# Substitutions in a minibinder against GroES

This site on the co-chaperonin GroES from Bacilli posed a mixed chemical problem. A small nonpolar patch on its strands lay among acidic side chains and exposed backbone, so a binder had to cover the patch while accommodating polar groups that are costly to take out of water.

Target sequence: MLKPLGNRVIIEKKEQEQAAKSGIVLTDSAKEKSNEGVIIAVGQGRLLDNGTQVAPQVSEGDTIVFQQYAGTEVKRGAQTYLILNEEDILAIIE

Starting minibinder, 93 residues: SLRERRFARFVMRFIREQAGLLRAAVRAGKASPRDQRRALFRIAIRIHRFQEEHGLRVSEEVARLFERVARRFLSPEVAEEVMAFFRRLVMGQ

Structure prediction before any mutation:
Amino acid sequence: MLKPLGNRVIIEKKEQEQAAKSGIVLTDSAKEKSNEGVIIAVGQGRLLDNGTQVAPQVSEGDTIVFQQYAGTEVKRGAQTYLILNEEDILAIIE
Amino acid sequence: SLRERRFARFVMRFIREQAGLLRAAVRAGKASPRDQRRALFRIAIRIHRFQEEHGLRVSEEVARLFERVARRFLSPEVAEEVMAFFRRLVMGQ
Repeated sequence: MLKPLGNRVIIEKKEQEQAAKSGIVLTDSAKEKSNEGVIIAVGQGRLLDNGTQVAPQVSEGDTIVFQQYAGTEVKRGAQTYLILNEEDILAIIE
Repeated sequence: SLRERRFARFVMRFIREQAGLLRAAVRAGKASPRDQRRALFRIAIRIHRFQEEHGLRVSEEVARLFERVARRFLSPEVAEEVMAFFRRLVMGQ
């Protein structure tokens, strides 16, 4: 598994709905959120000047909403991951 | 193979142990529905890591046990969410 550095996290994005598969664009009310994902790994955090490490405010298993177009996609085998900086995370769902 | 059978048993024991710990936390009033959902996602993530560490894949038998545990703790809607995640991450589906 990829190991995120610093205050980065790795997520699995929710798949886009059937529109990508069939070519039909769903209405906004019917679409699943494309900017949501589940955190699968969390970095150790930022190292402050005083030597303290500040872990990101999220945990593995959280579902988050992240900034549109943020992050770097990485494909490993059949899996696609998204690496985000903590600042790209907008909210935890629930 | 023998390695695959041993791995399946190892993962199933892990699932049962985690389910037992979660049950105890729920009975003690220390695991909200949100905590239970997070715990099931974390179990799936850890199984994926075990697969990477051992170079092996779990079978449908393991998936059925995981699903039974998920449905014990989670509402049907949330259990379906977790199972979809498990199938993508762990089963490669």

The binder met the site with helices 2 and 4. All structures and binding outcomes here came from computation, and none was measured. Each round changed the template, meaning the best design up to that point, and was judged against it.

## Round 1: F85Y+R88E

F85Y+R88E was predicted to destabilize the complex and was dropped. In the template, binder F85 on helix 4 covered target E12, V38 and I40, while binder R88 formed a salt bridge with that glutamate. The variant could not be placed reliably. Charge repulsion and a hydroxyl against nonpolar surface were both plausible causes.

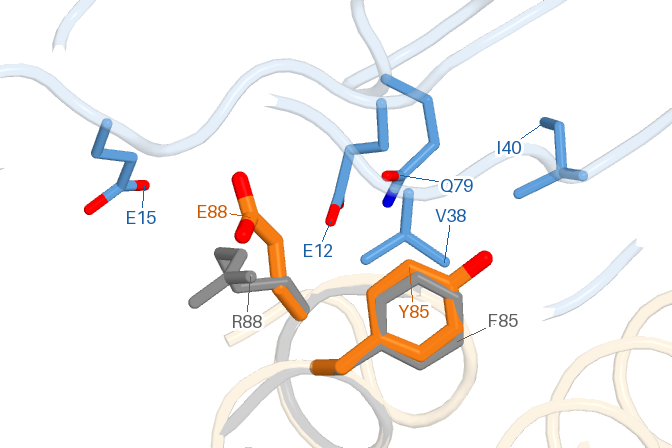
F85Y+R88E is laid onto the template's pose near target E12, V38 and I40, with old side chains gray, new ones orange and target residues blue. Throughout, dashed lines are the polar contacts of just the one model drawn; a bond that most other predictions lack is treated as absent in the text.

## Round 2: F85M

F85M was predicted to be tolerated, without enough benefit to replace the template. Methionine only grazed target E12, V38 and I40, which the ring had covered, suggesting that nonpolar character mattered more here than aromaticity.

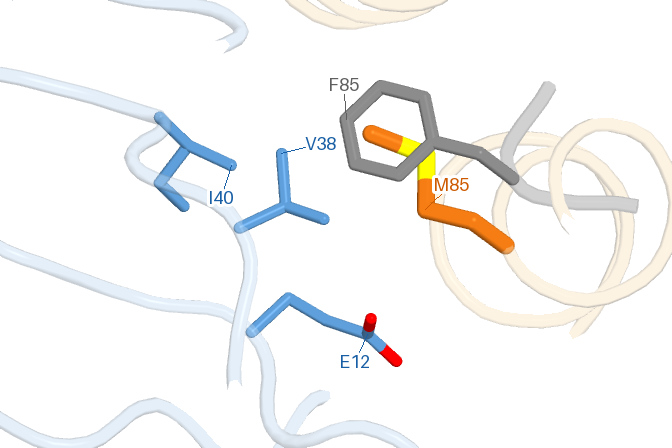
F85M is shown with target E12, V38 and I40.

## Round 3: R34E+L89R

With R34E+L89R, the modelled interaction got weaker, and the template stayed. Binder position 34, on helix 2, lost its hydrogen bond to the backbone of target E94 and now set acid against acid. On helix 4, R89 replaced leucine's light contacts with a salt bridge to target E12 and hydrogen bonds to target Q79 and the T80 backbone, which did not rescue the pair.

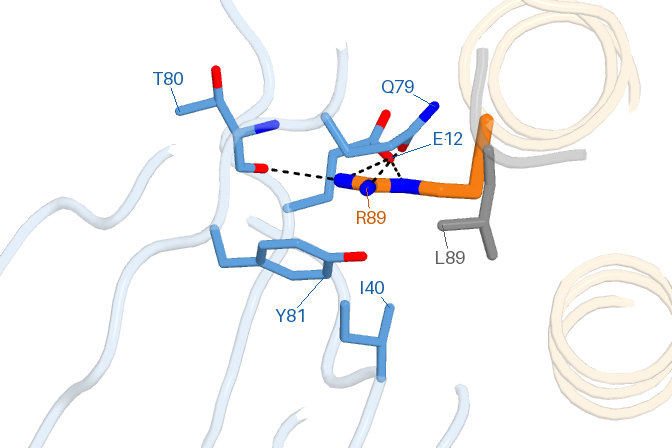
L89R is shown with target E12, Q79 and T80.

## Round 4: F85Y+R88K

F85Y+R88K was predicted to be severely damaging and was discarded. No dependable pose showed what became of the contacts around target E12, V38 and I40. Lysine kept the positive charge, so the added hydroxyl, the loss of arginine's broad guanidinium group, or both may have been responsible.

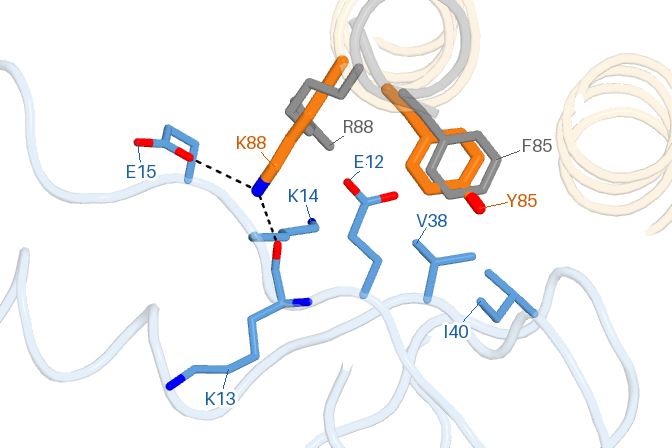
F85Y+R88K is shown with target E12, E15, V38 and I40.

## Round 5: R34Y

R34Y was predicted to stabilize the complex and entered the template. Arginine had hydrogen-bonded to the backbone of target E94. Tyrosine instead bonded to target D62 and lay against target I93 and E94, while binder R42 gained a hydrogen bond to the backbone of target E60. A ring with a polar tip probably suited this partly nonpolar, partly acidic edge.

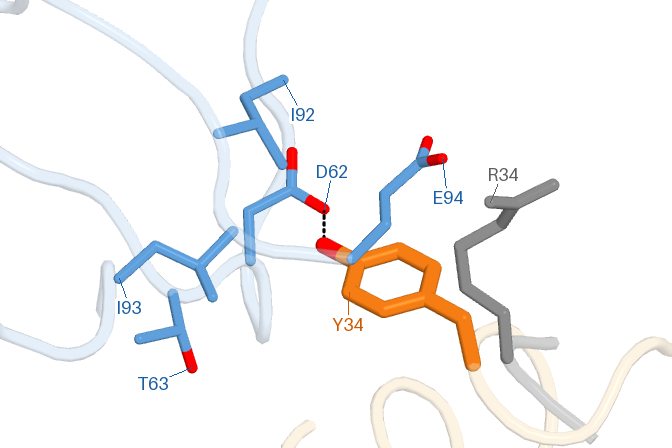
R34Y is shown with target D62, I93 and E94.

## Round 6: I45W+H48F

The modelled interaction got much weaker with I45W+H48F, and neither was kept. On helix 2, binder I45 had rested on target I40, and binder H48 had hydrogen-bonded to target Y81. The variant's placement was uncertain, but tryptophan may have been too bulky, and phenylalanine could not supply that bond.

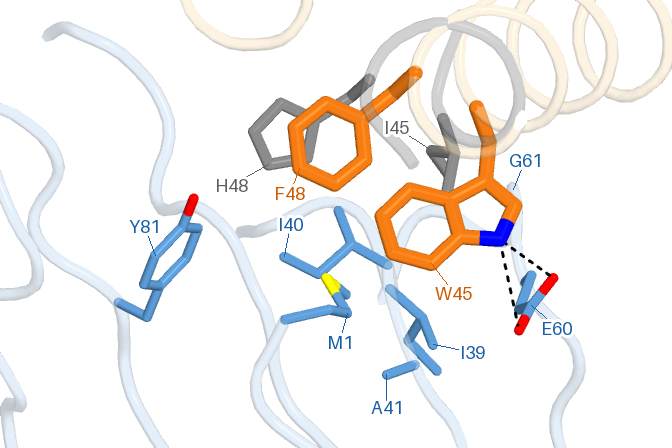
I45W+H48F is shown with target M1, I40, E60 and Y81.

## Round 7: L40V+E80R

L40V+E80R left the modelled interaction about the same and was not adopted. Neither binder position, on helices 2 and 4 respectively, held a lasting target contact before or after.

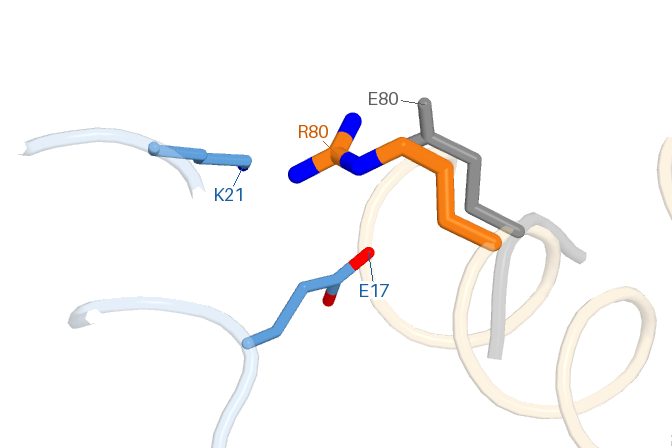
E80R is shown with target E17 and K21.

## Round 8: R37Q+F41Y+H48R

R37Q+F41Y+H48R was predicted to destabilize the complex greatly, so the template stood. Along helix 2, binder R37 had bonded to target T63, binder F41 had covered target V38 and G61, and binder H48 had bonded to target Y81. With simultaneous changes and no trustworthy pose, the cause remained unresolved.

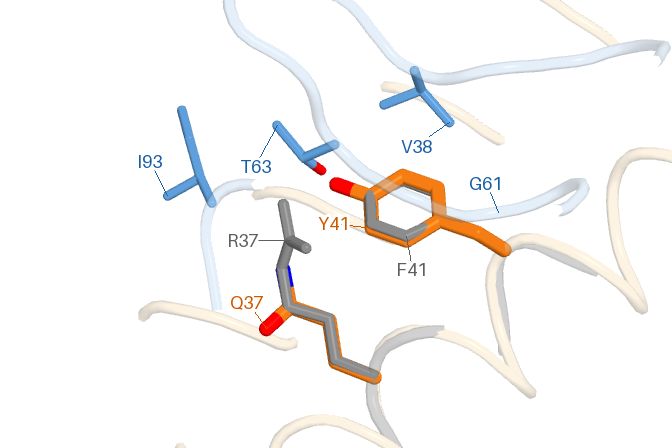
F41Y and R37Q are laid onto the template's pose near target V38, G61 and T63.

## Round 9: Y34R+L89V+G92S

Y34R+L89V+G92S was predicted to be highly damaging and was rejected. Restoring arginine removed the hydrogen bond to target D62 and the contact with target I93. Binder V89 touched only target E12, and binder loop position 92 stayed peripheral. Binder R42 and R88 also lost hydrogen bonds to target E60 and Q79, respectively. Given round 5, the reversal probably explained part of the loss.

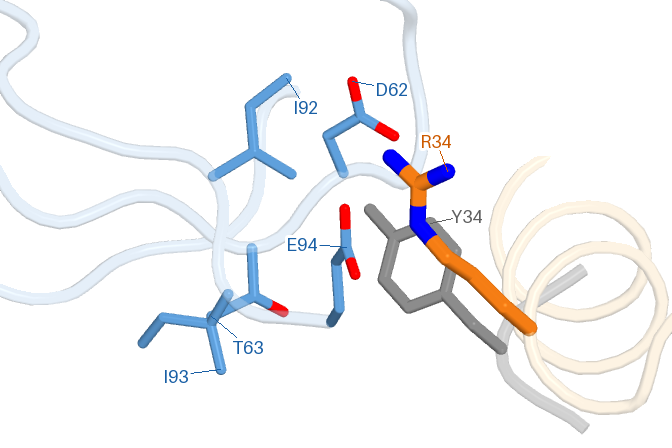
Y34R is shown with target D62, I93 and E94.

## Round 10: R49Y

R49Y alone made the modelled interaction far weaker and was set aside. This helix 2 arginine had touched target M1, hydrogen-bonded to the backbone of target I40 and formed a salt bridge with target E60. The variant had no reliable pose, suggesting that a rigid, neutral ring could not replace a long, charged donor.

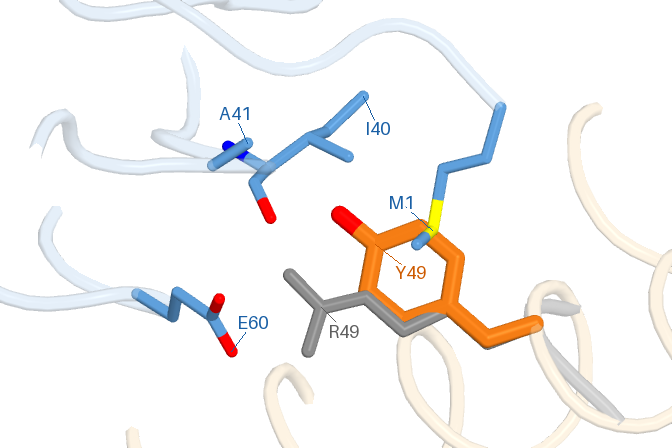
R49Y is laid onto the template's pose near target M1, I40 and E60.

## Round 11: L21E+F41N+F86Y

L21E+F41N+F86Y was predicted to be advantageous, and all three were carried forward. Binder N41 kept phenylalanine's contacts with target V38 and G61 and added a hydrogen bond to that glycine's backbone, while binder R37 settled against target T63. Binder positions 21 (helix 1) and 86 (helix 4) made no persistent target contact in either form. The new bond was the most visible explanation, although F41N was never tested alone.

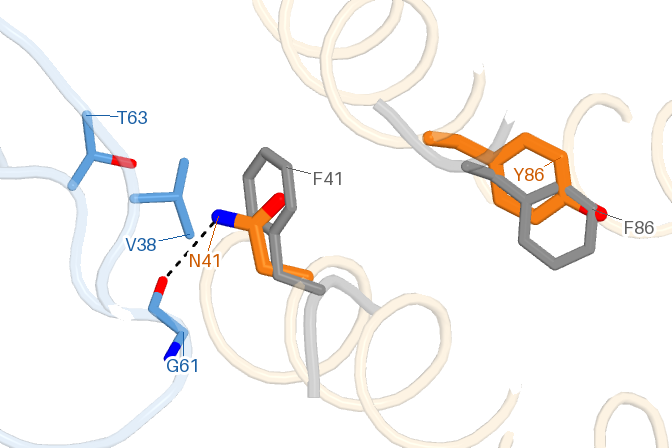
F41N and F86Y are shown with target V38, G61 and T63.

## Round 12: E52D+L89Y

The modelled interaction got stronger with E52D+L89Y, which became the template. Binder Y89 kept the bond from its backbone to target Q79 and spread its ring across target E12, I40, Q79 and Y81. On helix 2, the shorter D52 lost its hydrogen bond and packing with target M1, binder R37 loosened from target T63, and binder R38 lost its salt bridge to target D62. The broader packing at 89 plausibly outweighed these losses.

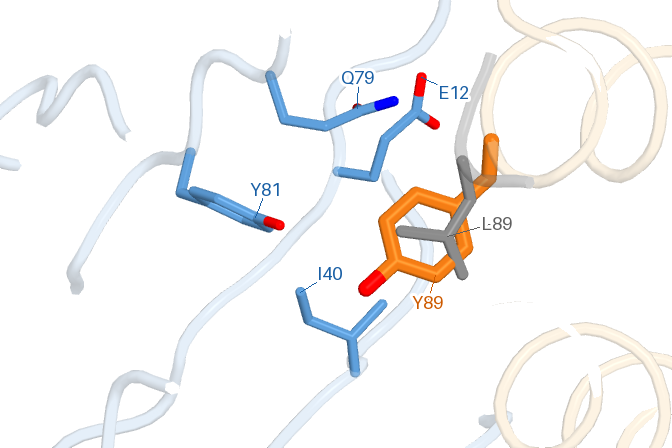
L89Y is shown with target E12, I40, Q79 and Y81.

## Round 13: R37W

R37W was predicted to be damaging and was not retained. Tryptophan pressed against target T63, I93 and E94, which arginine had only brushed, and binder R38 regained its salt bridge. However, binder N41 lost a hydrogen bond it had by then formed with target T63, and binder Y34 and Y89 lost packing against target D62 and Q79, respectively. The large ring may have shifted better-placed residues.

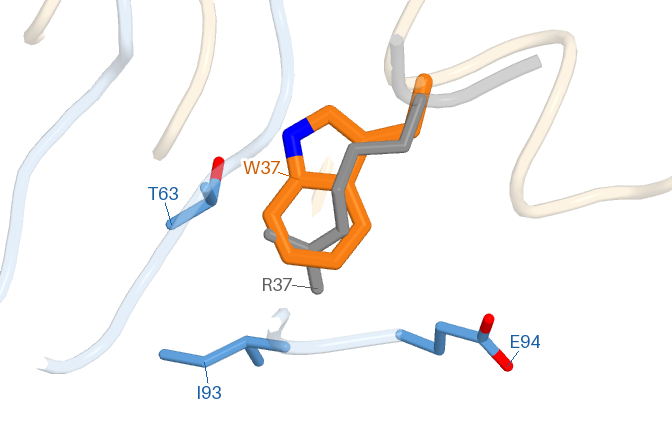
R37W is shown with target T63, I93 and E94.

## Round 14: R42P+F85H+R88A

R42P+F85H+R88A was predicted to destabilize the complex severely and was discarded. No credible pose emerged. The substitutions removed the arginines that paired with target E60 and E12 and put a more polar ring where phenylalanine had covered target V38 and I40. Proline may also have distorted helix 2.

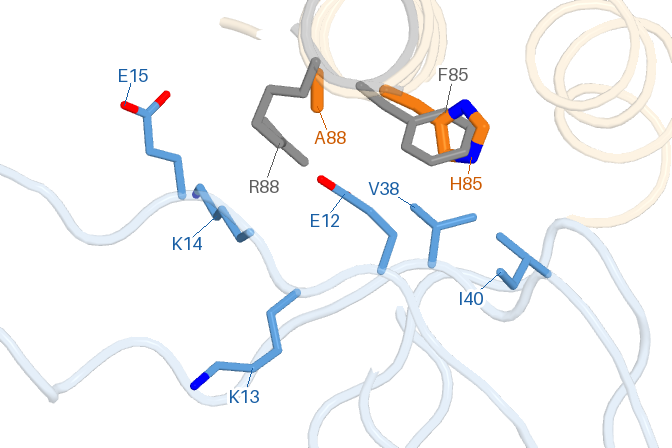
R88A and F85H are laid onto the template's pose near target E12, V38 and I40.

## Round 15: F7L+Q51E

F7L+Q51E was predicted to be neutral, leaving the template unchanged. These binder positions, on helices 1 and 2, had no consistent target contact in either design. Binder R37 regained its hydrogen bond to target T63 without evident benefit.

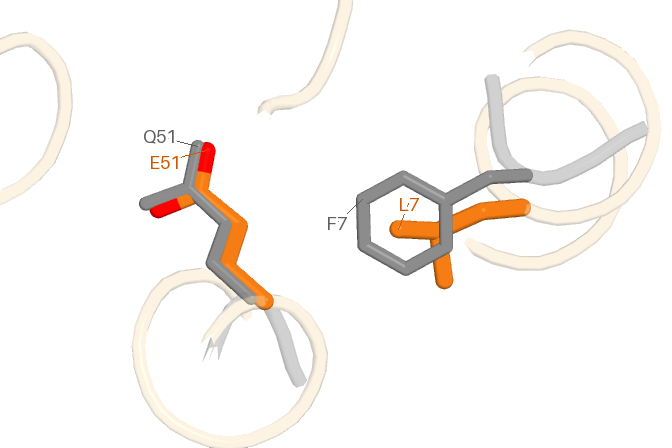
F7L+Q51E is shown with no target residue close enough to draw.

## Round 16: R37E+R88F

With R37E+R88F, the modelled interaction got much weaker, and both were dropped. Binder F88 still touched target E12 but lost the salt bridge and the contacts with target K14 and E15. Binder E37 scarcely reached target T63, binder N41 lost its bond to that threonine, and binder Y89 no longer lay against target Q79. Making the binder more negative probably suited this acidic surface poorly.

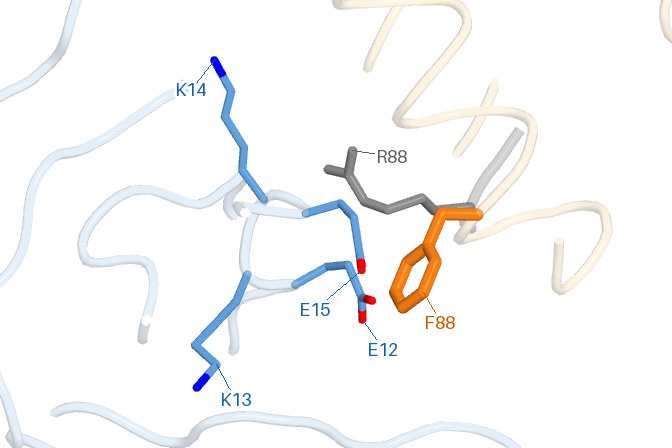
R88F is shown with target E12, K14 and E15.

## Round 17: Y89F

Y89F was predicted to be tolerated, with essentially no change, so the template kept tyrosine. Phenylalanine reproduced the packing against target E12, I40, Q79 and Y81 and kept the bond from its own backbone to that glutamine. The hydroxyl therefore appeared dispensable.

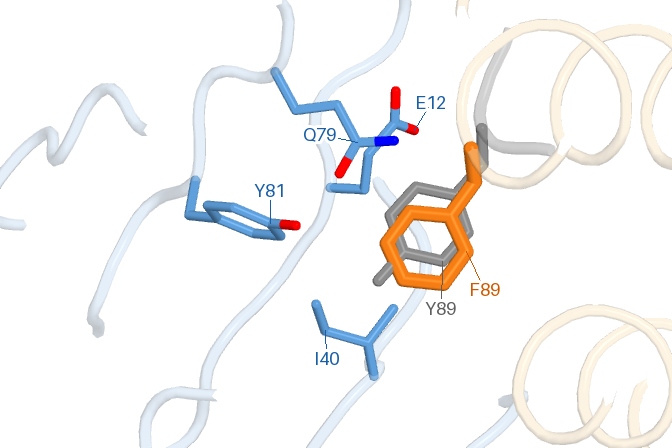
Y89F is shown with target E12, I40, Q79 and Y81.

## Round 18: N41K+R88Q

N41K+R88Q was predicted to destabilize the complex and was left behind. Binder K41 still bonded to target T63 but no longer to the backbone of target G61. Binder Q88 traded the salt bridge for hydrogen bonds to target E12 and the K13 backbone, and binder Y89 lost its hold on target Q79. New polar contacts from binder R37 and R38 apparently did not compensate.

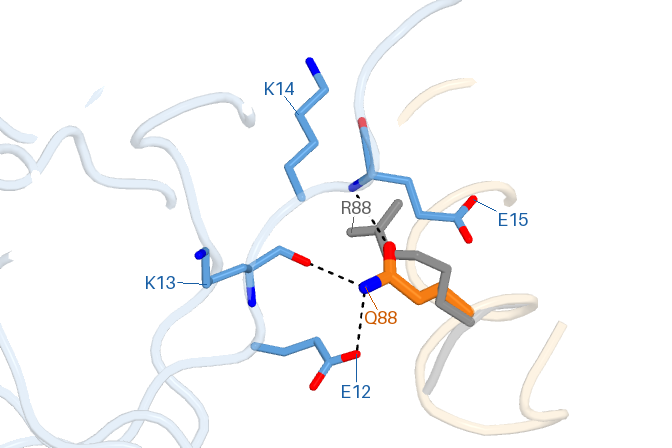
R88Q is shown with target E12, K13 and E15.

## Round 19: N41H+Y89Q

N41H+Y89Q was predicted to be very damaging, and the template stood. Binder H41 kept the bond to the backbone of target G61 but lost the one to target T63. Binder Q89 offered only a hydrogen bond to target E12 in place of the ring's broad coverage. That lost packing probably contributed, despite polar contacts gained by binder R37 and R38.

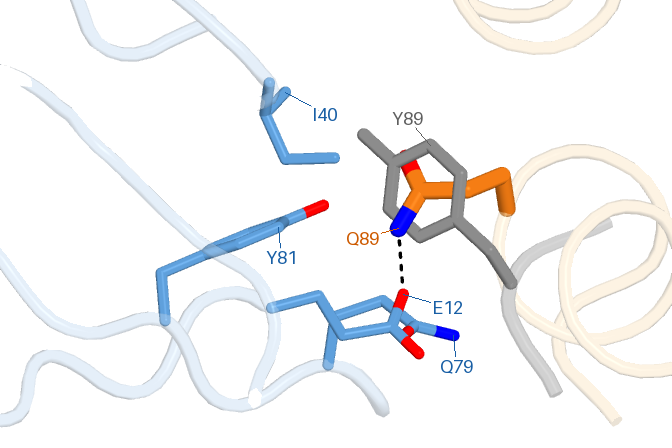
Y89Q is shown with target E12, I40, Q79 and Y81.

## L21E+R34Y+F41N+E52D+F86Y+L89Y

The best design was the template from round 12, whose modelled interaction was far stronger than the starting design's and whose interface was predicted with confidence.

Final sequence: SLRERRFARFVMRFIREQAGELRAAVRAGKASPYDQRRALNRIAIRIHRFQDEHGLRVSEEVARLFERVARRFLSPEVAEEVMAFYRRYVMGQ

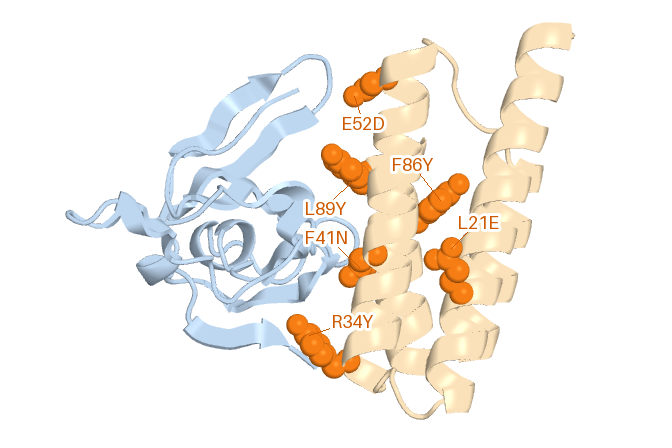
The whole final complex is shown with the target pale blue, the binder pale orange and side chains that differ from the start as orange spheres.

The predictions favored a nonpolar center flanked by arginines. Binder I45 and F85 covered the patch formed by target V38 and I40, with methionine tolerated at 85, and either tyrosine or phenylalanine at binder 89 extended the cover toward target Y81. Binder R42 and R49 paired with target E60, and binder R88 with target E12. At the polar edge, the preference was for tyrosine at binder 34, bonding to target D62, and, less certainly, asparagine at binder 41, bonding to target G61 and T63.

The predictions disfavored tyrosine at binder 49 and tryptophan at binder 37. On the evidence of combined substitutions only, they also argued against replacing binder R88 and against polar rings at 85, nonaromatic replacements at 89, tryptophan at 45, proline at 42, and acids at 34 or 37.